Researcher: The target is a Ribonucleases P/MRP subunit Pop8-like domain-containing protein from Strophariaceae, possibly one domain of a longer chain. Its sequence is: MQTTFLKAENFYFRLKVAPPTKNDLAIRKTIADALSQSFGQTSAATFLDILWTSEDGKECVIRVQRGDATKVAAALASWKELPRLSVSNESAFLPSILPTNGGL

The binder is an antibody Fv, with a heavy chain (HC) and a light chain (LC), each numbered straight along its own sequence. The starting design is: VH: EVQLVESGGGLVQPGGSLRLSCAASGFTFSSYGMHWVRQAPGKGLEWVASINLQFEFISYADSVKGRFTISADTSKNTAYLQMNSLRAEDTAVYYCARAENLFDRSTGNLVQYFDYWGQGTLVTVSS VL: DIQMTQSPSSLSASVGDRVTITCRASQSIRNNLAWYQQKPGKAPKLLIYSASTLQSGVPSRFSGSRSGTDFTLTISSLQPEDFATYYCQQAYTFSWTFGQGTKVEIK

Structure prediction before any mutation:
């Protein structure tokens, strides 16, 4: 029997987006550009899921692979262009960054 | 075509253990939340435990924390509920249910609505 | 924990009646609520999710609405097959709490 695990193979960021946008392609391009600026062009291809974007375009939740989490966080912290993407919360445990504190 | 089939229920003494199984078919097992919901005879529904394979988390009701363990085997498309230190109040029909992983557009919460249920398996804890 | 209080706990009605069942949340859950129907000896069946969205295959006589923390399930014209117990369930937190149920009996 194989038992799954709560092995966290992914990592989650809640991001503030300024100026607001609901355009997932723009958010993806910004993250790719931030990664390229900080870590070189091959880092622009880092796996990224946008799980949710708020109705007002001011926030989103993204998923990356756990091994990429530090790289993504560093790239976003160093990114100074518009749109700004600020990490408001992060965790390997998705419920802890959602609007409700339901899983903790 | 979606099917959930529970098994492993039966009669057990207080303090005993049982393992329930929920065999799933007709959908991508690893993309859903799987849940155990129980119903004591003549009573309402009580959520027990959840495993979310897509987003890698587990949650338990306070009434079962430390006694029950939820798990899954993705190679068999099967969820499990290991029930230890059973008490008379654990007597119930145990259902497994699935939920599609949806982010509510207005809140951003990961919502779970139980769209398919198994037939249930009866656990009786009696001395 | 979010508590879900259903009312009434039971009711009797005639075929053709409009039936209304209420569920109140102990705090805001926005639209994150589902309604289930359970017939004796059967598993529950999802009727409504996101407070007001009908599940595929559910007859249009069923509807759901929200006013603040009060949620309503309405059966516009009760049918003999609607004899069942109805449950609400909150999906706002990860504890997935159910109401205690409302039993609908046909006169």
């Amino acid at each position: 029997m194989q038992t799954t695990f709560l092995k966290a193979e992914n990592f989650y960021f809640r991001l503030k987006v300024a100026p607001p946008t609901k355009n997932d392609l723009a958010i993806r391009k910004t993250i790719a550009d931030a990664l390229s600026q900080s870590f070189g062009q091959t880092s622009a291809a880092t796996f990224l899921d946008i799980l949710w974007t708020s109705e007002d375009g001011k926030e989103c939740v993204i998923r990356v692979q756990r091994g990429d989490a530090t790289k993504v966080a560093a790239a976003l912290a160093s990114w100074k262009e518009l749109p700004r993407l600020s990490v408001s919360n992060e965790s390997a445990f998705l419920p802890s960054i959602l609007p409700t504190n339901g899983g903790l | 075509e979606v099917q959930l089939v529970e098994s492993g229920g039966g009669l057990v003494q207080p303090g005993g253990s049982l393992r329930l199984s929920c065999a799933a078919s007709g959908f991508t097992f690893s993309s859903y939340g799987m849940h155990w919901v129980r119903q004591a005879p003549g009573k309402g529904l009580e959520w027990v435990a959840s495993i979310n394979l897509q987003f890698e988390f587990i949650s338990y009701a306070d009434s079962v924390k430390g006694r029950f363990t939820i798990s899954a085997d993705t190679s068999k498309n099967t969820a499990y509920l290991q029930m230890n230190s059973l008490r008379a109040e654990d007597t119930a029909v145990y259902y497994c249910a699935r939920a599609e992983n949806l982010f509510d557009r207005s809140t951003g919460n990961l919502v779970q609505y139980f769209d398919y249920w198994g037939q249930g398996t009866l656990v009786t804890v009696s001395s | 924990d979010i508590q879900m209080t259903q009312s009434p706990s039971s009711l009797s009605a005639s075929v053709g009646d409009r039936v209304t069942i209420t569920c109140r949340a102990s705090q805001s859950i926005r639209n994150n609520l589902a309604w289930y129907q359970q017939k004796p000896g059967k598993a529950p069946k999802l009727l409504i999710y996101s407070a007001s969205t009908l599940q595929s295959g559910v007859p249009s006589r069923f509807s759901g609405s929200r006013s603040g923390t009060d949620f309503t399930l309405t059966i516009s014209s009760l049918q003999p097959e609607d004899f069942a117990t109805y449950y609400c369930q909150q999906a706002y937190t990860f504890s997935w709490t159910f109401g205690q149920g409302t039993k609908v009996e046909i006169k």

How does it sit?

Modeller: Mostly through the heavy chain. In CDR-H2, HC F55 packs against the target's Y12, L51 and L94, HC F57 against F93 and P95, and HC I58 against L6. The backbone of HC Q54 hydrogen-bonds to R63, while the side chain of HC E56 reaches N10 and the backbone of E9. In CDR-H3, HC F103 packs on L51, W52 and L94. The light chain adds LC Y92 at T100 and LC F94 at P95 and L98. All of this is computed, not measured: the poses are modelled, and each change in binding is a prediction model's judgement of that variant's interface.

Researcher: Start in CDR-H2 with HC F57P, an aromatic ring swapped for a small, rigid one. What happens?

Modeller: The substitution is predicted to diminish binding greatly, so the starting design remains the current lead. F57 packs on the target's F93 and P95; with P57 the model finds no placement it trusts, so no new contacts can be read. Losing the large aromatic surface is a likely reason.

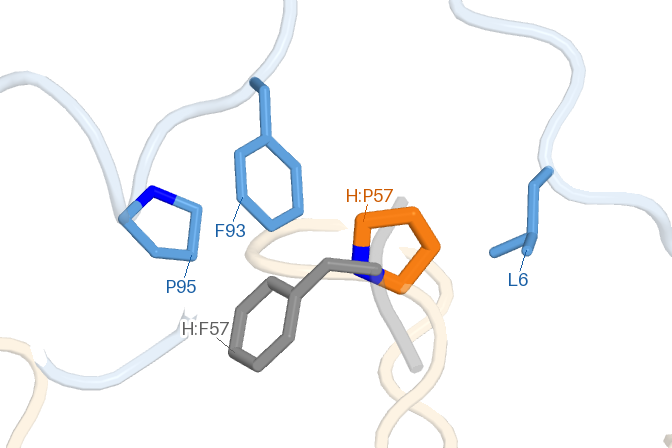
HC F57P beside the target's L6, F93 and P95, with the old side chain in gray, the new one in orange and the target in blue. Each close-up shows one of several predicted models, with close polar atoms joined by dashes; some don't hold up in repeat predictions, and the text doesn't count them.

Researcher: What if HC position 57 stays greasy but smaller, and the light chain changes too: HC F57V + LC F94Y?

Modeller: This design ranks far worse, and the current lead stands. Both original rings touch P95, F57 also reaching F93 and F94 reaching L98. The pose is too uncertain to show what V57 and Y94 do. Valine covers less surface and tyrosine brings a polar hydroxyl to a greasy contact, so either could hurt; the pair doesn't say which.

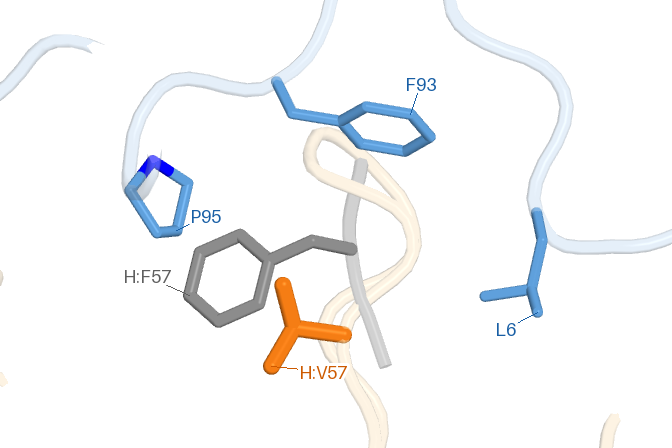
HC F57V near the target's L6, F93 and P95.

Researcher: Next door, HC F55N + HC I58L trades a ring for a polar amide and reshapes an aliphatic side chain.

Modeller: Predicted binding is far weaker, and neither substitution is kept. F55 fills a greasy patch made by the target's Y12, L51 and L94, while I58 packs on L6. No reliable arrangement emerges for the new pair. A polar N55 is probably a poor match for that patch, though I58L isn't tested separately.

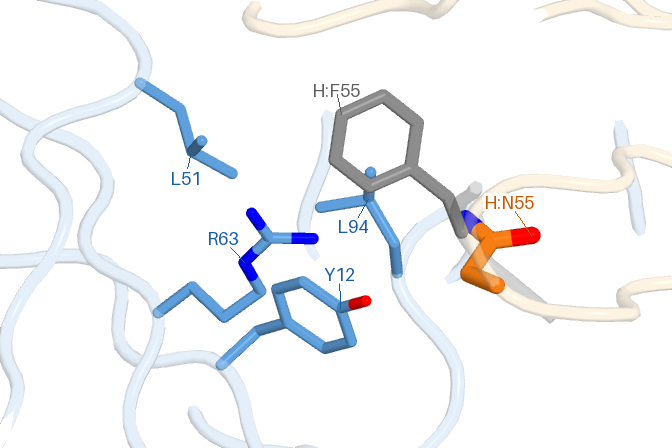
HC F55N facing the target's Y12, L51, R63 and L94.

Researcher: Now CDR-H3, with HC G108S. It adds only a small side chain.

Modeller: Even so, it is predicted to be very harmful, and the current lead is unchanged. G108 has only glancing contact with the target's W52, L98 and P99, and the model can't place S108 with confidence. The added bulk may be unwelcome where the loop passes close to the target, but the contacts don't prove it.

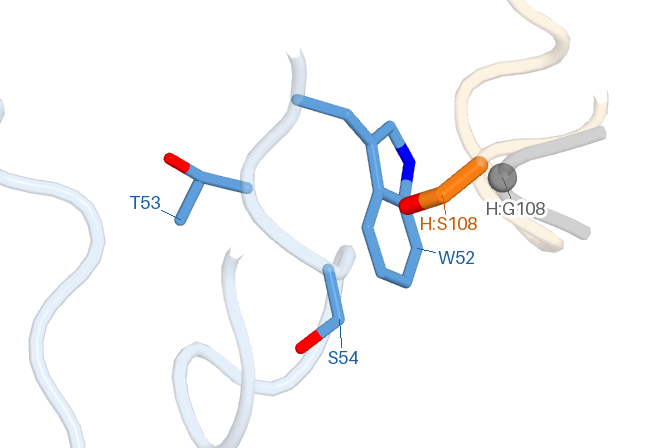
HC G108S close to the target's W52, T53 and S54.

Researcher: A broader design covers both third loops: HC R105N + HC S106E + LC T93Q + LC F94Y.

Modeller: It ranks far worse and is dropped. R105 starts with its backbone hydrogen-bonded to W52 and its positive charge near the target's K22, an unfavorable pairing that R105N would remove. S106 lies near E55, so E106 may add repulsion between like charges. T93 only grazes T100, and F94 packs on P95 and L98. With no dependable pose, the loss can't be assigned to one substitution.

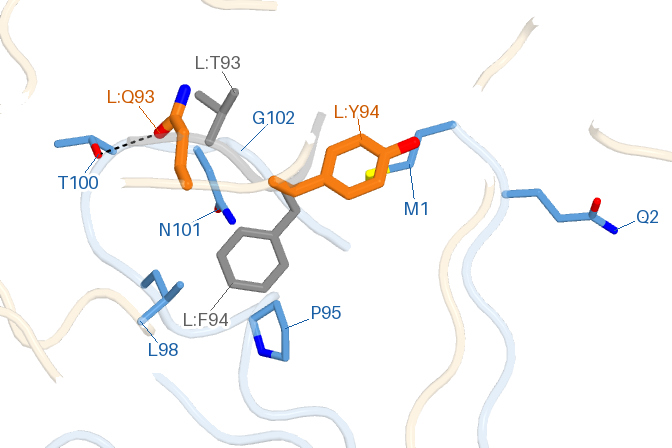
LC T93Q and LC F94Y around the target's M1, Q2, P95, L98, T100, N101 and G102.

Researcher: Back to CDR-H2 for HC Q54D, a neutral amide replaced by a shorter acid.

Modeller: This one is predicted to boost binding, and it becomes the current lead. The backbone hydrogen bond to the target's R63 survives, and D54 adds a salt bridge to the same arginine. HC F55 also now packs on R63. Opposite charges meeting is the natural explanation, and no other substitution clouds it.

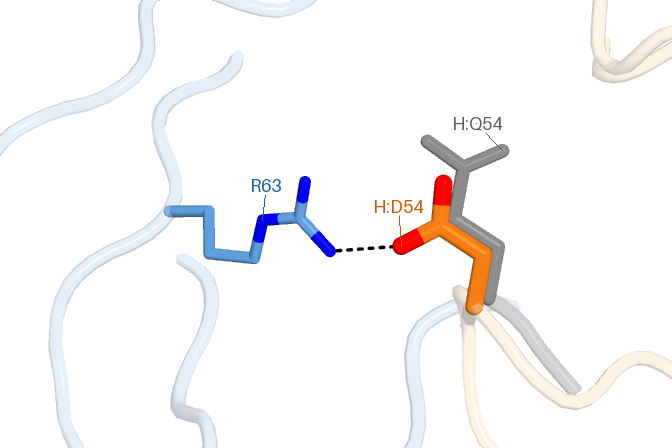
HC Q54D opposite the target's R63.

Researcher: From that lead, try HC D54Q + HC F57L + HC G108Y + LC T93S.

Modeller: Predicted binding drops sharply, so D54 and the rest of the lead stay. D54Q gives up the salt bridge to R63, and F57L replaces a ring that now packs on the target's T3, F93 and P95. G108Y puts a large side chain where glycine only brushes W52, L98 and P99; T93 has no steady contact. Since the starting design tolerates Q54, the reversal alone is unlikely to explain so large a loss, but the other three can't be separated.

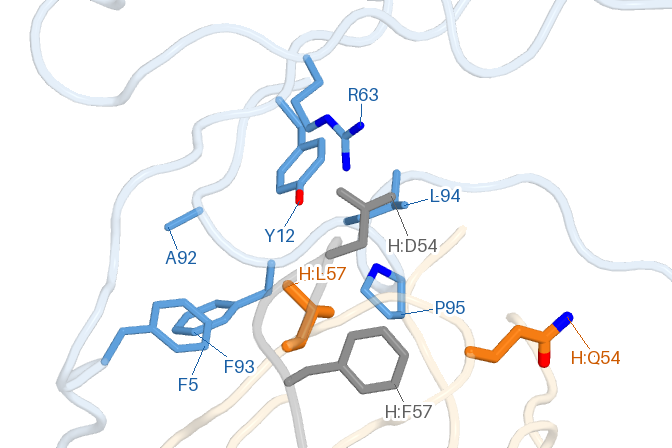
HC D54Q and HC F57L among the target's F5, Y12, R63, A92, F93, L94 and P95.

Researcher: How about two polar-to-greasy substitutions, HC N52V in CDR-H2 + HC D104I in CDR-H3?

Modeller: The design is predicted to be badly harmful, and the current lead holds. N52 merely grazes the target's L6, whereas D104 hydrogen-bonds to W52 through its backbone. That bond doesn't use the side chain, so its chemistry alone can't account for the result. The pose is unclear, and the cause stays open.

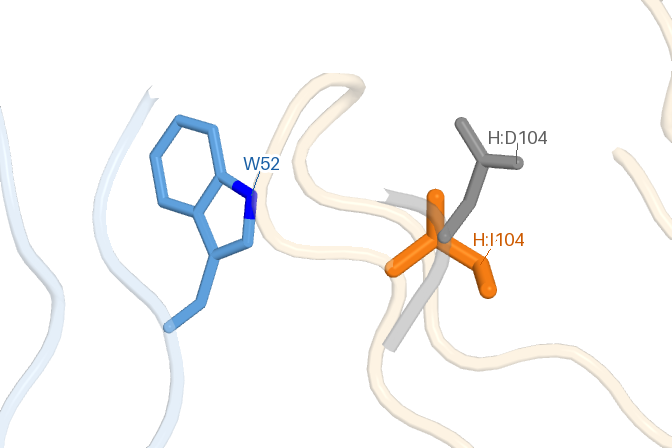
HC D104I beside the target's W52.

Researcher: On the light chain, LC Y92D puts an acid in place of an aromatic ring in CDR-L3.

Modeller: Binding is predicted to be much weaker, and Y92 is retained. Its ring packs on the target's T100; for D92 the model offers no convincing pose. The smaller, charged side chain probably can't replace that packing.

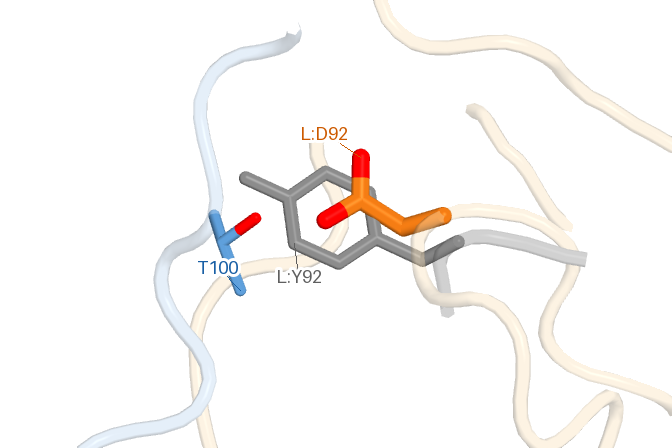
LC Y92D next to the target's T100.

Researcher: Then remove both CDR-L3 rings without adding charge: LC Y92S + LC F94I.

Modeller: This ranks worse, though the pose remains readable; the lead doesn't change. Y92 gives up its packing on T100, leaving S92 with slight contact at N101 and G102. F94 packs on the target's M1 and P95, but I94 keeps only M1. New heavy-chain hydrogen bonds, R105 to E55 and T107 to R14, don't make up the difference. Lost aromatic surface is a reasonable inference, shared between the two positions.

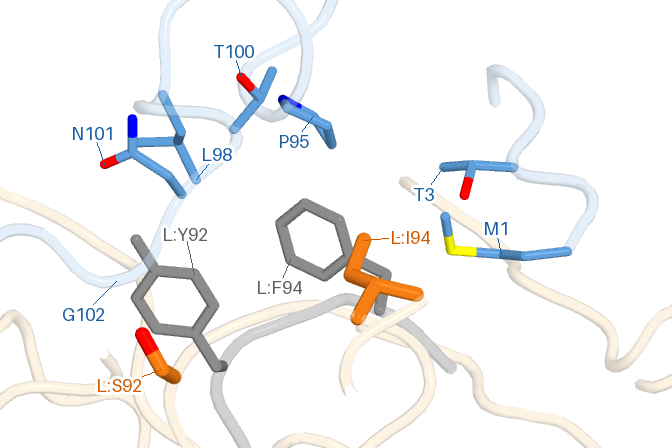
LC Y92S and LC F94I near the target's M1, T3, P95, L98, T100, N101 and G102.

Researcher: LC N32H sits in CDR-L1, away from the target. Does it matter?

Modeller: It is predicted to be harmful, and N32 stays. Neither N32 nor H32 has a steady target contact. HC R105 even gains a salt bridge and a backbone hydrogen bond with the target's E55, so the contacts don't explain the weaker prediction.

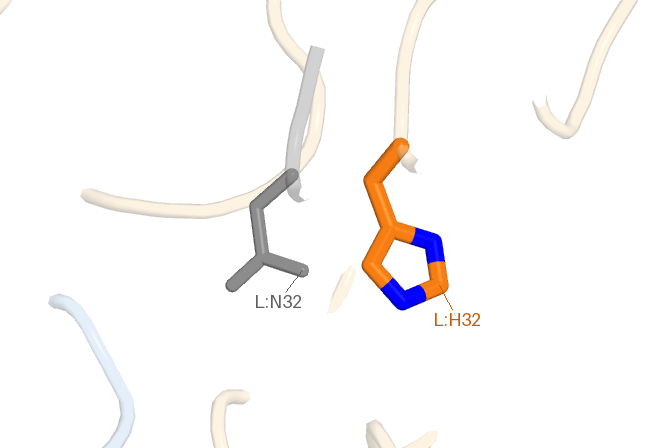
LC N32H, with no target residue close enough to be drawn.

Researcher: What about a large ring in CDR-H3 and a smaller side chain in CDR-L3, HC T107W + LC F94T?

Modeller: Predicted binding is weaker, so neither is carried forward. T107 has only light contact with R14, W52 and P99; W107 packs on the target's P99 and G102, and its backbone hydrogen-bonds to R14. T94 still packs on M1 and P95, as F94 does. Those contacts look adequate, so the decline isn't explained by them; threonine's smaller, more polar side chain is one possible factor.

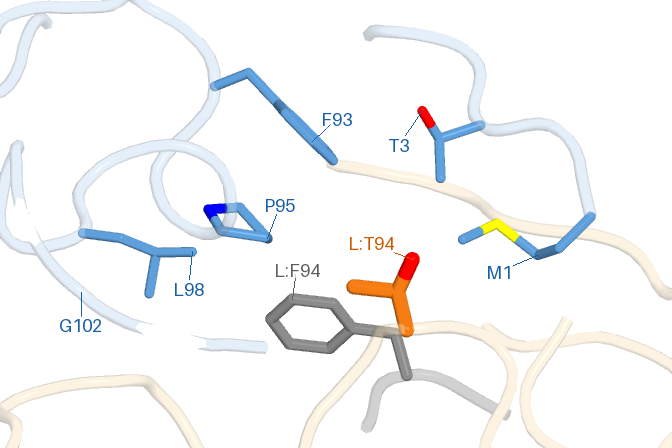
LC F94T around the target's M1, T3, F93, P95, L98 and G102.

Researcher: HC V111P lies late in CDR-H3 and has no steady target contact.

Modeller: It is nonetheless predicted to diminish binding greatly, and V111 remains. No target contact is lost directly, but the modelled pose is no longer reliable. Proline's rigid ring may disturb the loop's shape, an inference rather than something the contacts show.

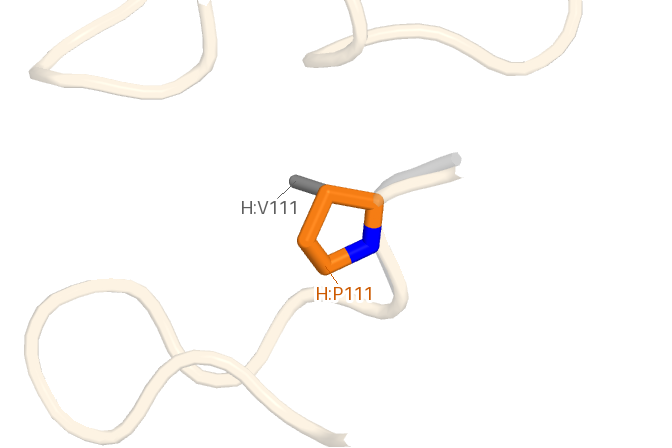
HC V111P, with no target residue within drawing distance.

Researcher: Now four together: HC E100Q + HC D104E + HC N109Q in CDR-H3, with LC S95V in CDR-L3.

Modeller: The combination ranks better and becomes the current lead, all four included. E104 keeps the backbone hydrogen bond to W52. N109 bonds to and packs on the target's T100; the longer Q109 instead packs on P99 and bonds to its backbone. V95 has only slight contact with Q2 where S95 packs on M1, and position 100 touches nothing steadily in either form. HC F103 also gains packing on L98, and HC R105 bonds to the backbone of T53. Q109's extra reach may help, but credit belongs to the group.

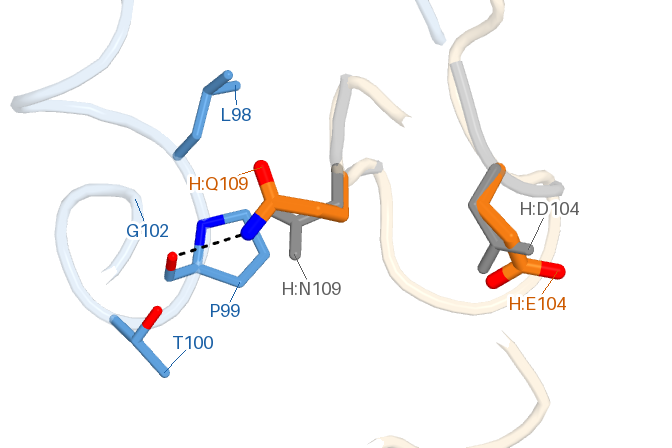
HC D104E and HC N109Q with the target's L98, P99, T100 and G102.

Researcher: Building on that, HC F57Y + HC R105S + HC Q109H + LC V95L?

Modeller: Predicted binding is far weaker, and the lead is kept intact. F57 packs on T3, F93 and P95; R105 bonds to W52 and T53 and packs on E55; Q109 holds P99. V95 contributes little contact. The new pose can't be trusted, so blame can't be assigned, though R105S does remove a long, charged side chain that is in use.

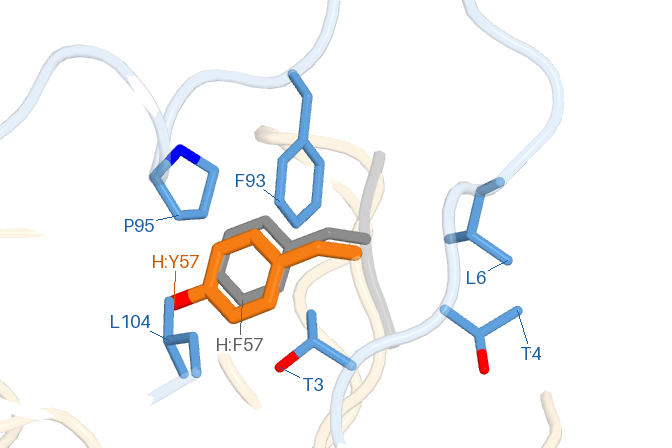
HC F57Y near the target's T3, T4, L6, F93, P95 and L104.

Researcher: And HC I58V + HC Q109N + HC V111P + LC V95T?

Modeller: Again the design ranks far worse, leaving the current lead in place. I58 packs on L6 and pairs with T4 through the backbone, while Q109 holds P99. Their replacements can't be placed confidently. V111P already fails alone in an earlier background, so it may be enough to cause this loss; the other three remain unresolved.

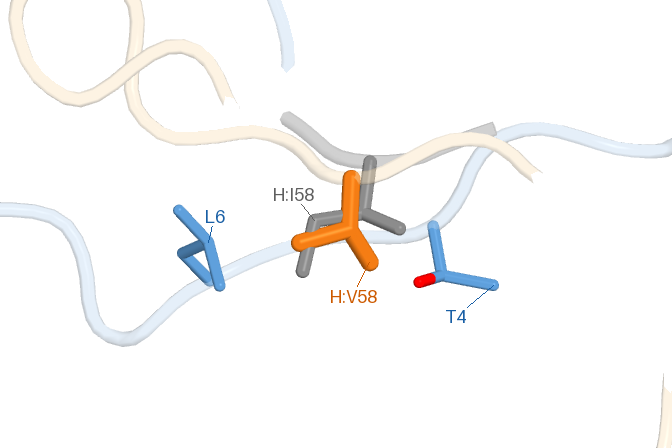
HC I58V beside the target's T4 and L6.

Researcher: Return to CDR-L1 with LC R30Y + LC N32H, a charged side chain and an amide both becoming aromatic.

Modeller: Together they are predicted to be helpful, and both join the current lead. Neither position has a steady target contact before or after. Elsewhere, LC Y92 now packs on P99 as well, and LC F94 on T3. N32H is harmful alone in an earlier lead, so its effect seems to depend on its surroundings. Why the pair helps isn't clear from the contacts.

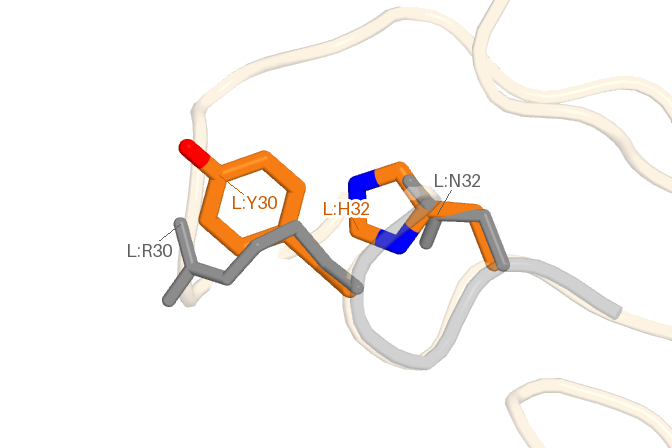
LC R30Y and LC N32H, with no target residue near enough to be drawn.

Researcher: So which design ends up best?

Modeller: This last one, predicted to bind far better than the starting design. It combines HC Q54D, E100Q, D104E and N109Q with LC R30Y, N32H and S95V. Whether it truly binds is unknown. Its sequence is: VH: EVQLVESGGGLVQPGGSLRLSCAASGFTFSSYGMHWVRQAPGKGLEWVASINLDFEFISYADSVKGRFTISADTSKNTAYLQMNSLRAEDTAVYYCARAQNLFERSTGQLVQYFDYWGQGTLVTVSS VL: DIQMTQSPSSLSASVGDRVTITCRASQSIYNHLAWYQQKPGKAPKLLIYSASTLQSGVPSRFSGSRSGTDFTLTISSLQPEDFATYYCQQAYTFVWTFGQGTKVEIK

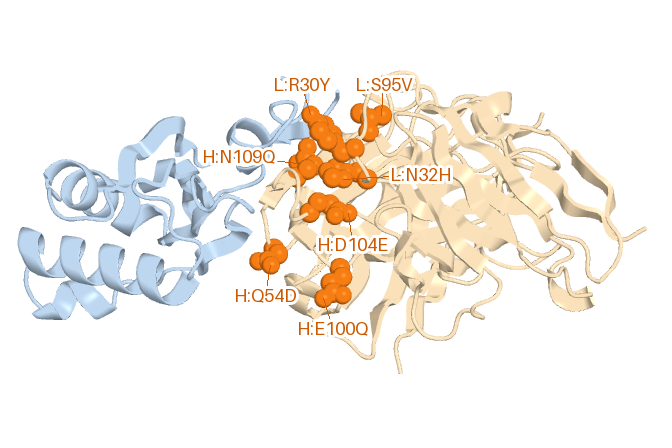
The whole final complex, with the target in pale blue, the binder in pale orange and the side chains that differ from the start as orange spheres.

Researcher: What does this target want from a binder?

Modeller: The predictions favor a heavy chain that does most of the work. An acid at HC 54 suits the target's R63, the clearest gain because it is tested alone. Large aromatic side chains at HC 55 and 57 suit the greasy surface around Y12, L51, F93, L94 and P95. Every replacement tried at 57 loses, though only proline is tested alone, and the case for F55 rests on a paired design. HC I58 packs on L6, but its replacements are never isolated.

In CDR-H3, F103 covers L51, W52, L94 and L98. Glutamine at 109 reaches P99 and belongs to a winning group, so its own share is uncertain. On the light chain, the predictions favor keeping the aromatic Y92 over an acid; F94 looks useful, but its replacements always come with others.

What to avoid, by the same predictions, is proline at HC 57 or 111, any side chain at HC G108, with serine the isolated case, and an acid at LC 92. Positions without target contact still deserve care: LC N32H changes from harmful to part of a helpful pair as its background changes.